User: What is the target, and where does the binder sit?

Model: It is the Xre/MbcA/ParS-like toxin-binding domain of a gammaproteobacterial antitoxin protein. The site is mostly helical, with a short loop, and mixes basic side chains with nonpolar patches. All structures and outcomes here are computed, and none is confirmed by experiment.

User: The target sequence is: MHKEQDIEINCTRAGPMLMKLFRHWQISTGEQLSLLGLPQDDRAALAKYRNGQPIADDRDKMERVGMLLGIHKSLRLLFPHNRELAYGWMTQPNLAFQGATPVELIGEQGMAGLSMVQAYLDVQKAGSV

The starting 63-residue minibinder is: SAEAEAEELQEEYEITLFPIEFFKAQGVPASELKELVKVLDGITPEQRAAFREALGITEEELQ

Modelled complex:
């Protein structure tokens, strides 16, 4: 009866789903590591995500996983009948990001880049009728 | 190929709809998740039922 506030975010399911999303975005291993804020030589960490193992107790990693999955959800709301366009959006240069792709922006700016991409999509969803 | 397309649709369904607890923790409203079910191609009756169970709603509430 003690811990009623704890709907625990379950990365054992979210990790494999994220890795499938990365395959659909067709991004390199280095780009995957960058999106997750992981060192470029830490490919073993990607295997933990793929296998549904618990993510290190690190608020940054948990937030990144959620934001990346949320970006995909936003893209599918914006492109409900064109999943190829939604999957391809993350690697297309965007004038709002001064010509960088969303993957490049996040790799360069980390969590701030993730927040900028999410905010951009939130504005686009609000403008959609 | 038909089999490759079906696999991609199954994966897309999984990655779009089933991180429900993750989306709820982020404050995503149930109305957005319901809209995704309505607009995504290739949702089977079994997948739709699993979505309703995961969200705790009836088919009438999803309509």
């Amino acid at each position: 009866m003690h811990k009623e506030q704890d709907i625990e975010i379950n990365c054992t399911r979210a990790g494999p789903m994220l890795m499938k999303l990365f395959r659909h975005w067709q991004i390199s291993t280095g780009e995957q590591l960058s999106l997750l804020g992981l060192p470029q030589d830490d490919r073993a960490a990607l295997a933990k995500y793929r296998n549904g193992q618990p993510i290190a107790d690190d608020r940054d990693k948990m937030e990144r996983v959620g934001m990346l999955l949320g970006i995909h959800k936003s893209l599918r709301l914006l492109f409900p009948h064109n999943r190829e366009l939604a999957y391809g959006w993350m690697t297309q240069p965007n004038l709002a990001f001064q010509g960088a792709t969303p993957v490049e922006l996040i790799g360069e700016q980390g969590m701030a880049g993730l927040s900028m991409v999410q905010a951009y999509l939130d504005v686009q969803k609000a403008g959609s009728v | 190929s038909a089999e490759a397309e079906a696999e991609e649709l199954q994966e897309e369904y999984e990655i779009t709809l089933f991180p429900i607890e993750f989306f709820k923790a982020q404050g995503v409203p149930a109305s957005e998740l319901k809209e995704l079910v309505k607009v995504l191609d290739g949702i089977t009756p079994e997948q739709r039922a699993a979505f309703r169970e995961a969200l705790g709603i009836t088919e009438e509430e999803l309509q």

Each candidate is compared with its parent, the best design so far. Claim: A to P at position 2 with L to Y at 9 is predicted to bind about as well as the parent. True or false?

Model: True, as predicted. Position 2 has no lasting target contact either way. Tyrosine 9 rests against target R83, which leucine only grazes, but the parent stays.

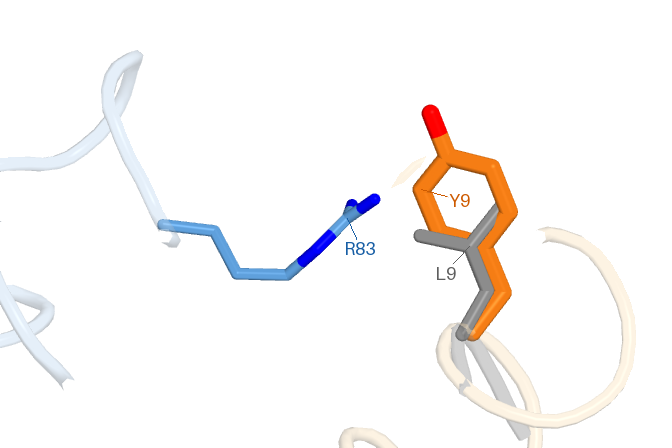
L to Y at position 9 beside target R83, with the old side chain gray, the new one orange and target residues blue. Throughout, dashed lines are the polar contacts of just the one model drawn; the text goes by what most predictions agree on, which may be fewer bonds.

User: Would F to I at 23 with D to Y at 41 be an upgrade?

Model: No, a large predicted downgrade, with no reliable placement. In the parent, F23 lies against target L69 and K73, and loop residue D41 brushes target H81. Either the lost ring or the bulkier loop could be responsible.

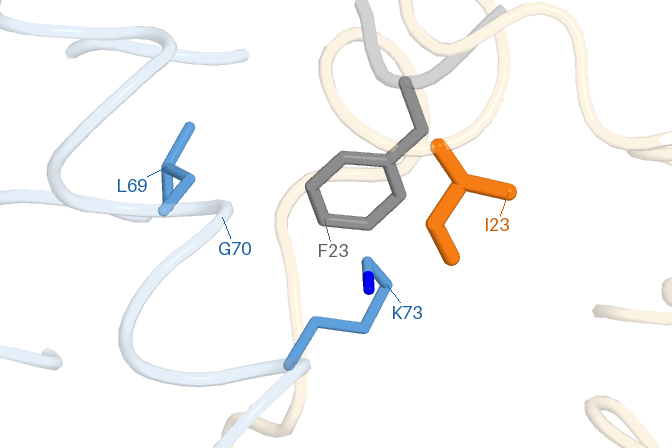
F to I at 23, overlaid on the parent's pose, with target L69, G70 and K73.

User: Tag F to L at 18: better, worse or tie.

Model: Better, by prediction, so it becomes the parent. Leucine settles against target R13 and M17, which phenylalanine hardly reaches, suggesting a closer fit in this first-helix setting.

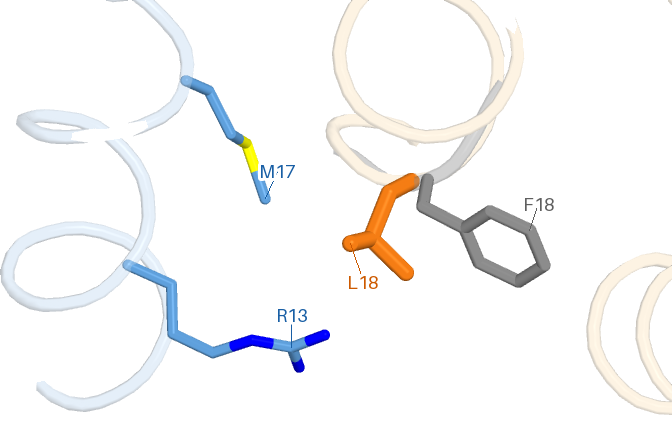
F to L at 18, with target R13 and M17.

User: How does predicted binding shift, if at all, with E to T at 12?

Model: Predicted binding shifts downward. Glutamate forms a salt bridge with target R76, hydrogen-bonds to Y87 and leans on R83. Short, uncharged threonine only skims all three.

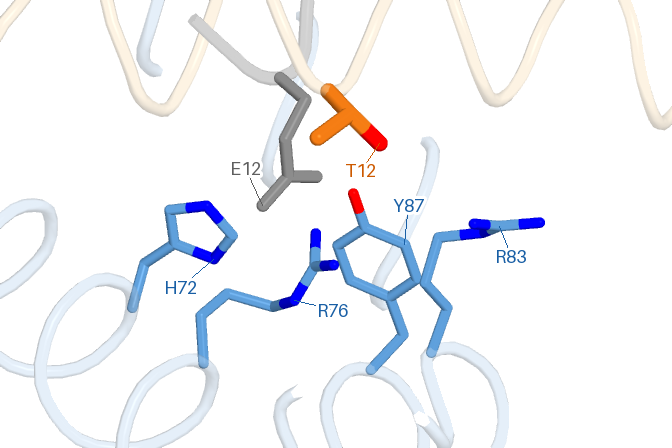
E to T at 12, with target R76, R83 and Y87.

User: Would E to D at 11 with F to M at 23 raise or lower predicted binding?

Model: It is expected to lower it. Aspartate keeps the links to target R23 and H24 and adds a salt bridge with K20. Methionine keeps target K73 but loses L69 and G70, which makes it the likelier culprit, though neither swap appears alone.

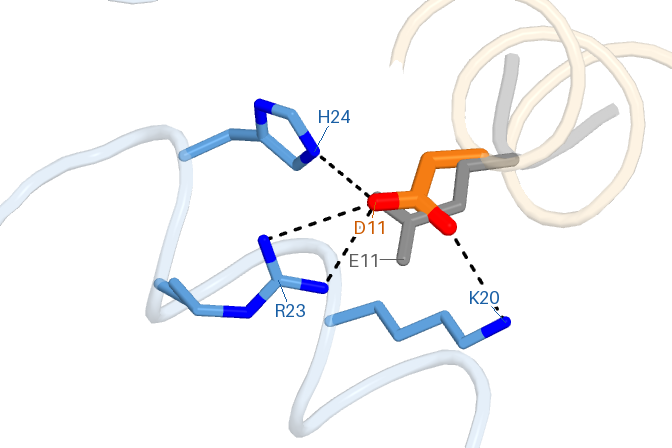
E to D at 11, with target K20, R23 and H24.

User: Classify E to G at 12: enhancing, neutral or detrimental?

Model: Strongly detrimental in the prediction, leaving no trustworthy pose. Glycine has no side chain to offer target R76, R83 or Y87, and may also loosen the binder's helix.

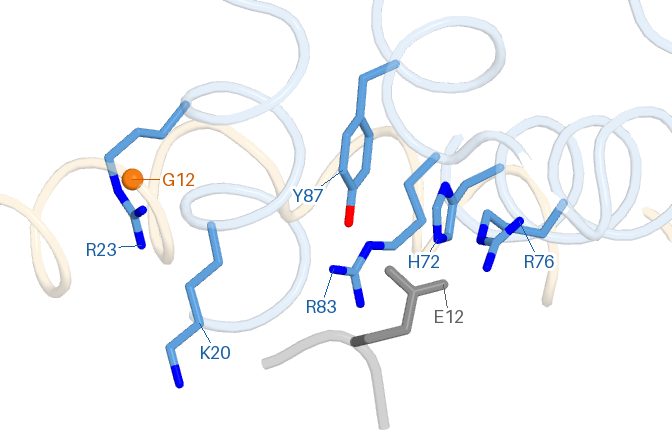
E to G at 12, overlaid on the parent's pose, with target R76, R83 and Y87.

User: Claim: E to D at 12 with V to A at 39 matches the parent. True or false?

Model: False; it is predicted to bind far better and becomes the parent. Aspartate keeps the bonds to target R76 and Y87 and also presses against Y87. Alanine gives up valine's contacts with target R76 and L77, keeps P80, and gains a backbone-to-backbone hydrogen bond with H81. Smaller side chains may allow a closer approach, but the credit belongs to the pair.

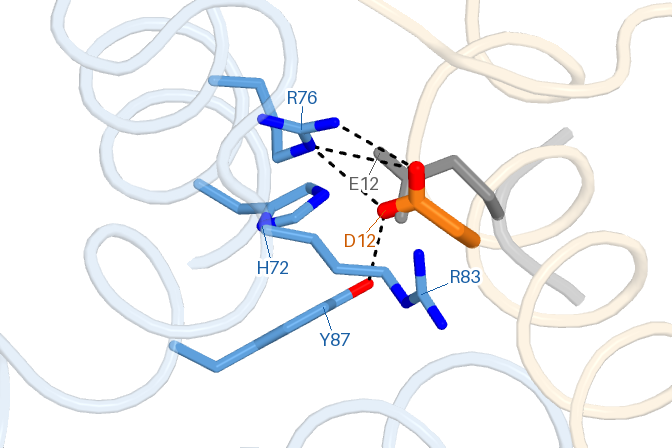
E to D at 12, with target R76, R83 and Y87.

User: Suppose we take L to W at 40 and D to N at 41. An upgrade?

Model: No, a steep predicted downgrade, without a dependable pose. In the parent's loop, L40 touches target R76 and D41 hydrogen-bonds to target H81. Tryptophan may crowd the loop, or the lost charge may matter.

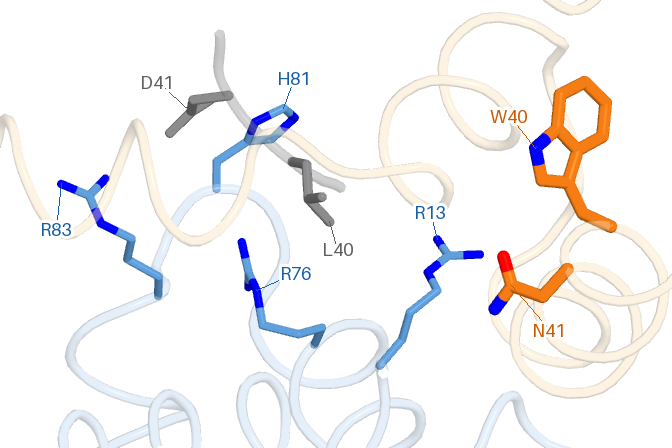
L to W at 40 and D to N at 41, overlaid on the parent's pose, with target R76 and H81.

User: Better, worse or tie for L to F at 18 with P to I at 19?

Model: Better, as modelled, and both carry forward. L18 only grazes target R13 in this parent, whereas phenylalanine covers N10, R13, A14 and M17. Isoleucine meets target L69 and K73, where proline meets M17 and L69. Binder E21 also gains a salt bridge with target R13. Removing a helix proline may reposition the ring, which would explain why phenylalanine fares differently here.

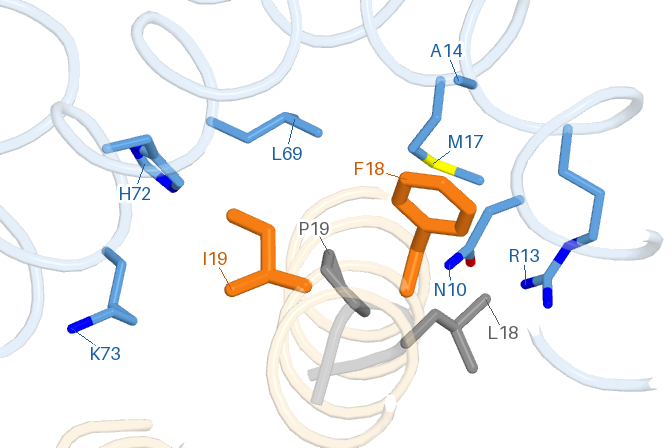
L to F at 18 and P to I at 19, with target N10, R13, A14, M17, L69 and K73.

User: How does modelled binding shift with L to K at 36?

Model: Sharply downward, the prediction says. Both side chains lie against target K73 and L77, but the backbone bonds from binder K38 and A39 to target H81 disappear. A positive charge beside target K73 plausibly displaces the second helix.

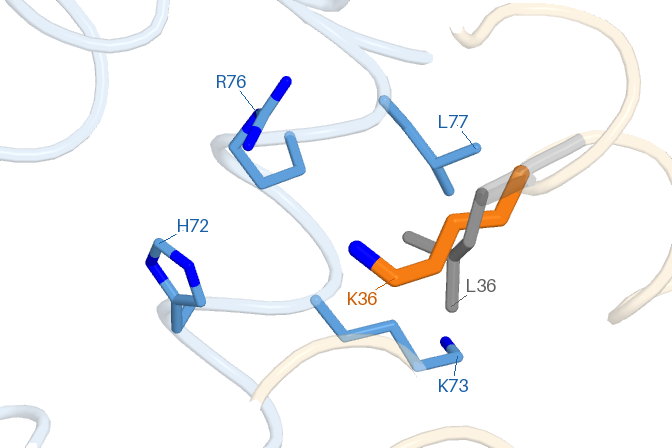
L to K at 36, with target K73, R76 and L77.

User: Is E to R at 11 with K to H at 24 expected to strengthen or weaken the interaction?

Model: It is predicted to weaken it greatly; the binder finds no convincing position. Binder position 24 has no steady contact in the parent, while E11 engages target K20, R23 and H24. Reversing the charge beside those basic residues is the probable cause.

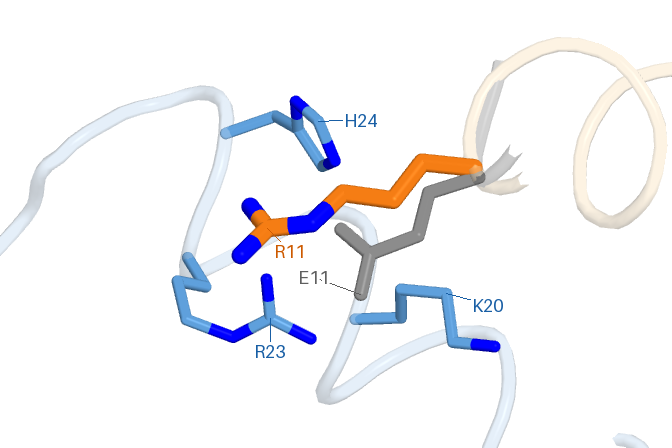
E to R at 11, overlaid on the parent's pose, with target K20, R23 and H24.

User: Is F to W at 18 with F to H at 23 enhancing, neutral or detrimental?

Model: Neutral in the prediction, so the parent stays. Tryptophan trades target N10 and R13 for target L18 and L69. Histidine loses target G70 but keeps L69 and K73. Other rings seem acceptable, at least together.

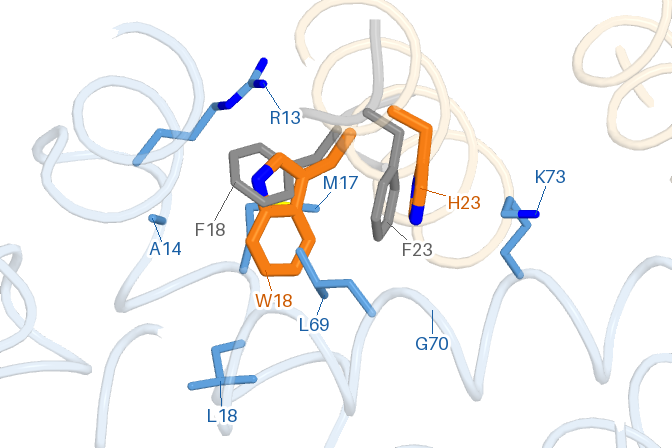
F to W at 18 and F to H at 23, with target A14, M17, L18, L69 and K73.

User: Claim: A to E at 25 with L to H at 36 equals the parent. True or false?

Model: True, about equal as computed. Position 25 stays at the fringe, near target N10. Histidine keeps leucine's contacts with target K73 and L77. Being mostly uncharged, it may escape the repulsion inferred for lysine.

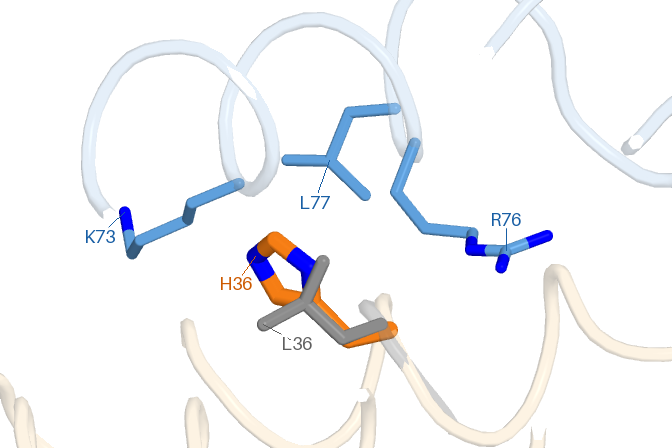
L to H at 36, with target K73, R76 and L77.

User: Would I to V at 19 with E to D at 21 be an upgrade?

Model: No, more of a predicted wash. Valine only skims target L69 and K73, and aspartate loses the salt bridge with target R13. The contacts don't explain why this costs so little.

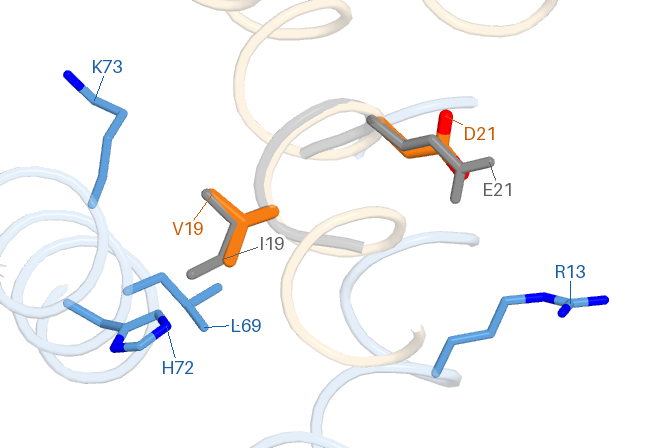
I to V at 19 and E to D at 21, with target R13, L69 and K73.

User: Tag L to D at 9 with K to M at 24.

Model: A predicted tie. Aspartate replaces leucine's packing on target R83 with a salt bridge, but binder E8 loses its own, perhaps cancelling the gain. Binder position 24 stays clear of the target.

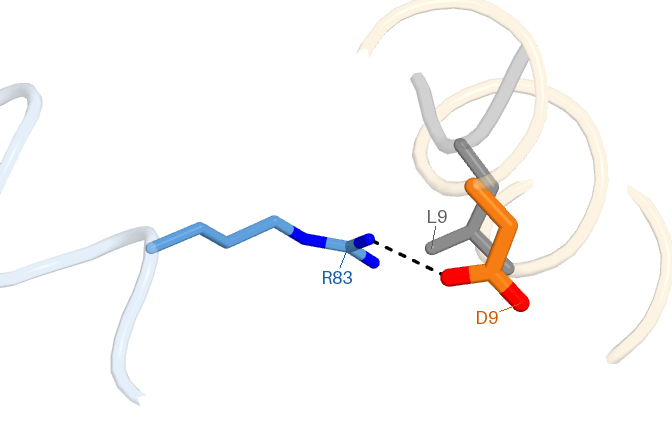
L to D at 9, with target R83.

User: Does computed binding shift with F to H at 22 and E to I at 35?

Model: It isn't predicted to shift. Histidine keeps target L69 but loses N10 and G66. Isoleucine sits against target L77, which glutamate hardly touches, so the swaps may offset each other.

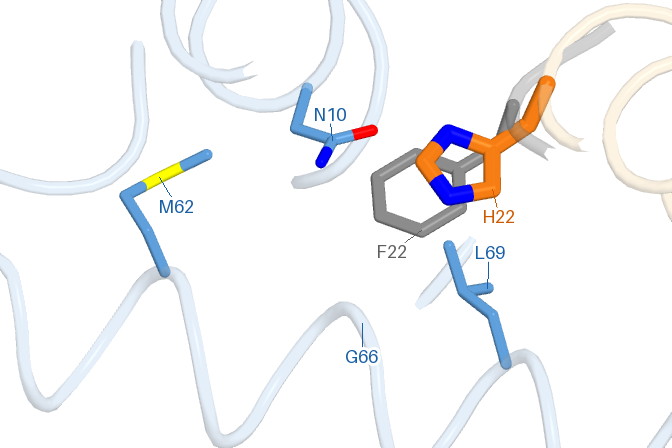
F to H at 22, with target N10, G66 and L69.

User: Would E to S at 14 with A to L at 39 raise or lower predicted binding?

Model: Lower it substantially, as modelled. Serine loses the salt bridge with target K20. Leucine keeps target P80 and reaches R76, but both backbone bonds to H81 vanish, suggesting that its bulk holds the target loop away. Either swap could contribute.

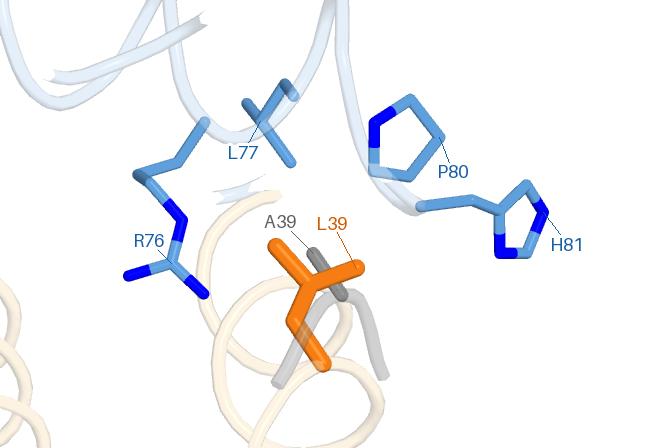
A to L at 39, with target R76, P80 and H81.

User: How would you classify D to Q at 12 with I to Y at 15?

Model: As heavily detrimental to predicted affinity. Glutamine keeps the hydrogen bond to target Y87 but cannot form the salt bridge with R76. Tyrosine leaves target K20 and Y87 for L69 and H72, and binder E14 loses its bridge to target K20. Both lost charge and added bulk are plausible causes.

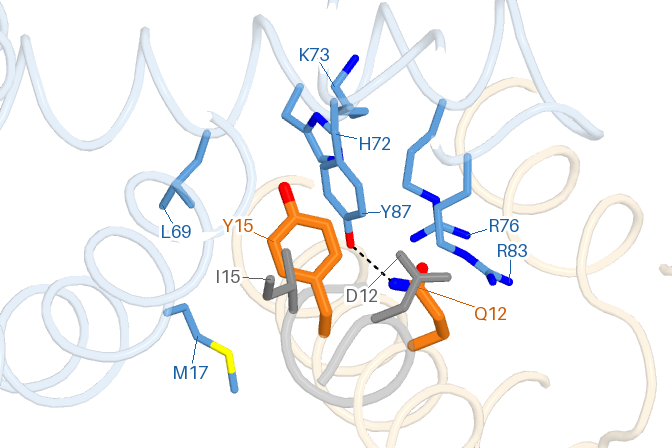
D to Q at 12 and I to Y at 15, with target M17, L69, H72, R76, R83 and Y87.

User: Claim: K to R at 38 is expected to bind about like the parent. True or false?

Model: True, by prediction, and the parent stays. The hydrogen bond to target H81 comes from the backbone, which either residue supplies.

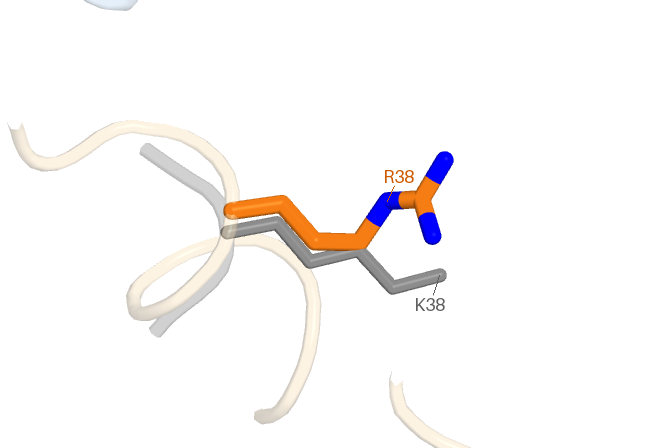
K to R at 38, with no target residue near enough to draw.

User: Which design comes out best?

Model: The one carrying E to D at 12, P to I at 19 and V to A at 39, with position 18 back to F. It is predicted to bind far better than the start, with a confidently modelled interface.

Its sequence is: SAEAEAEELQEDYEITLFIIEFFKAQGVPASELKELVKALDGITPEQRAAFREALGITEEELQ

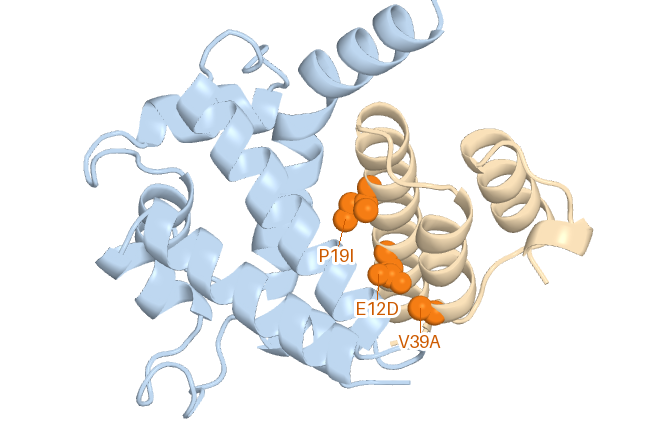
The final complex, target pale blue and binder pale orange, with side chains that differ from the start as orange spheres.

User: What does this target want from a binder?

Model: The predictions favor acids along the first helix, above all at binder position 12, facing target R76 and Y87. An acid at 11 suits target K20, R23 and H24, with E14 also pairing with K20. They favor nonpolar packing from I15, F18 and I19 across target M17, L69 and K73, and rings at 22 and 23 beside L69.

On the second helix, they favor an uncharged residue at 36 and a small one at 39, where the backbone meets target H81. Positions 9, 24 and 38 appear tolerant.

They argue against removing the charge at 12 or putting a positive one at 11 or 36. Less certainly, since these swaps come paired, they disfavor losing the ring at 23, adding bulk at 15, 39 or 40, and replacing D41.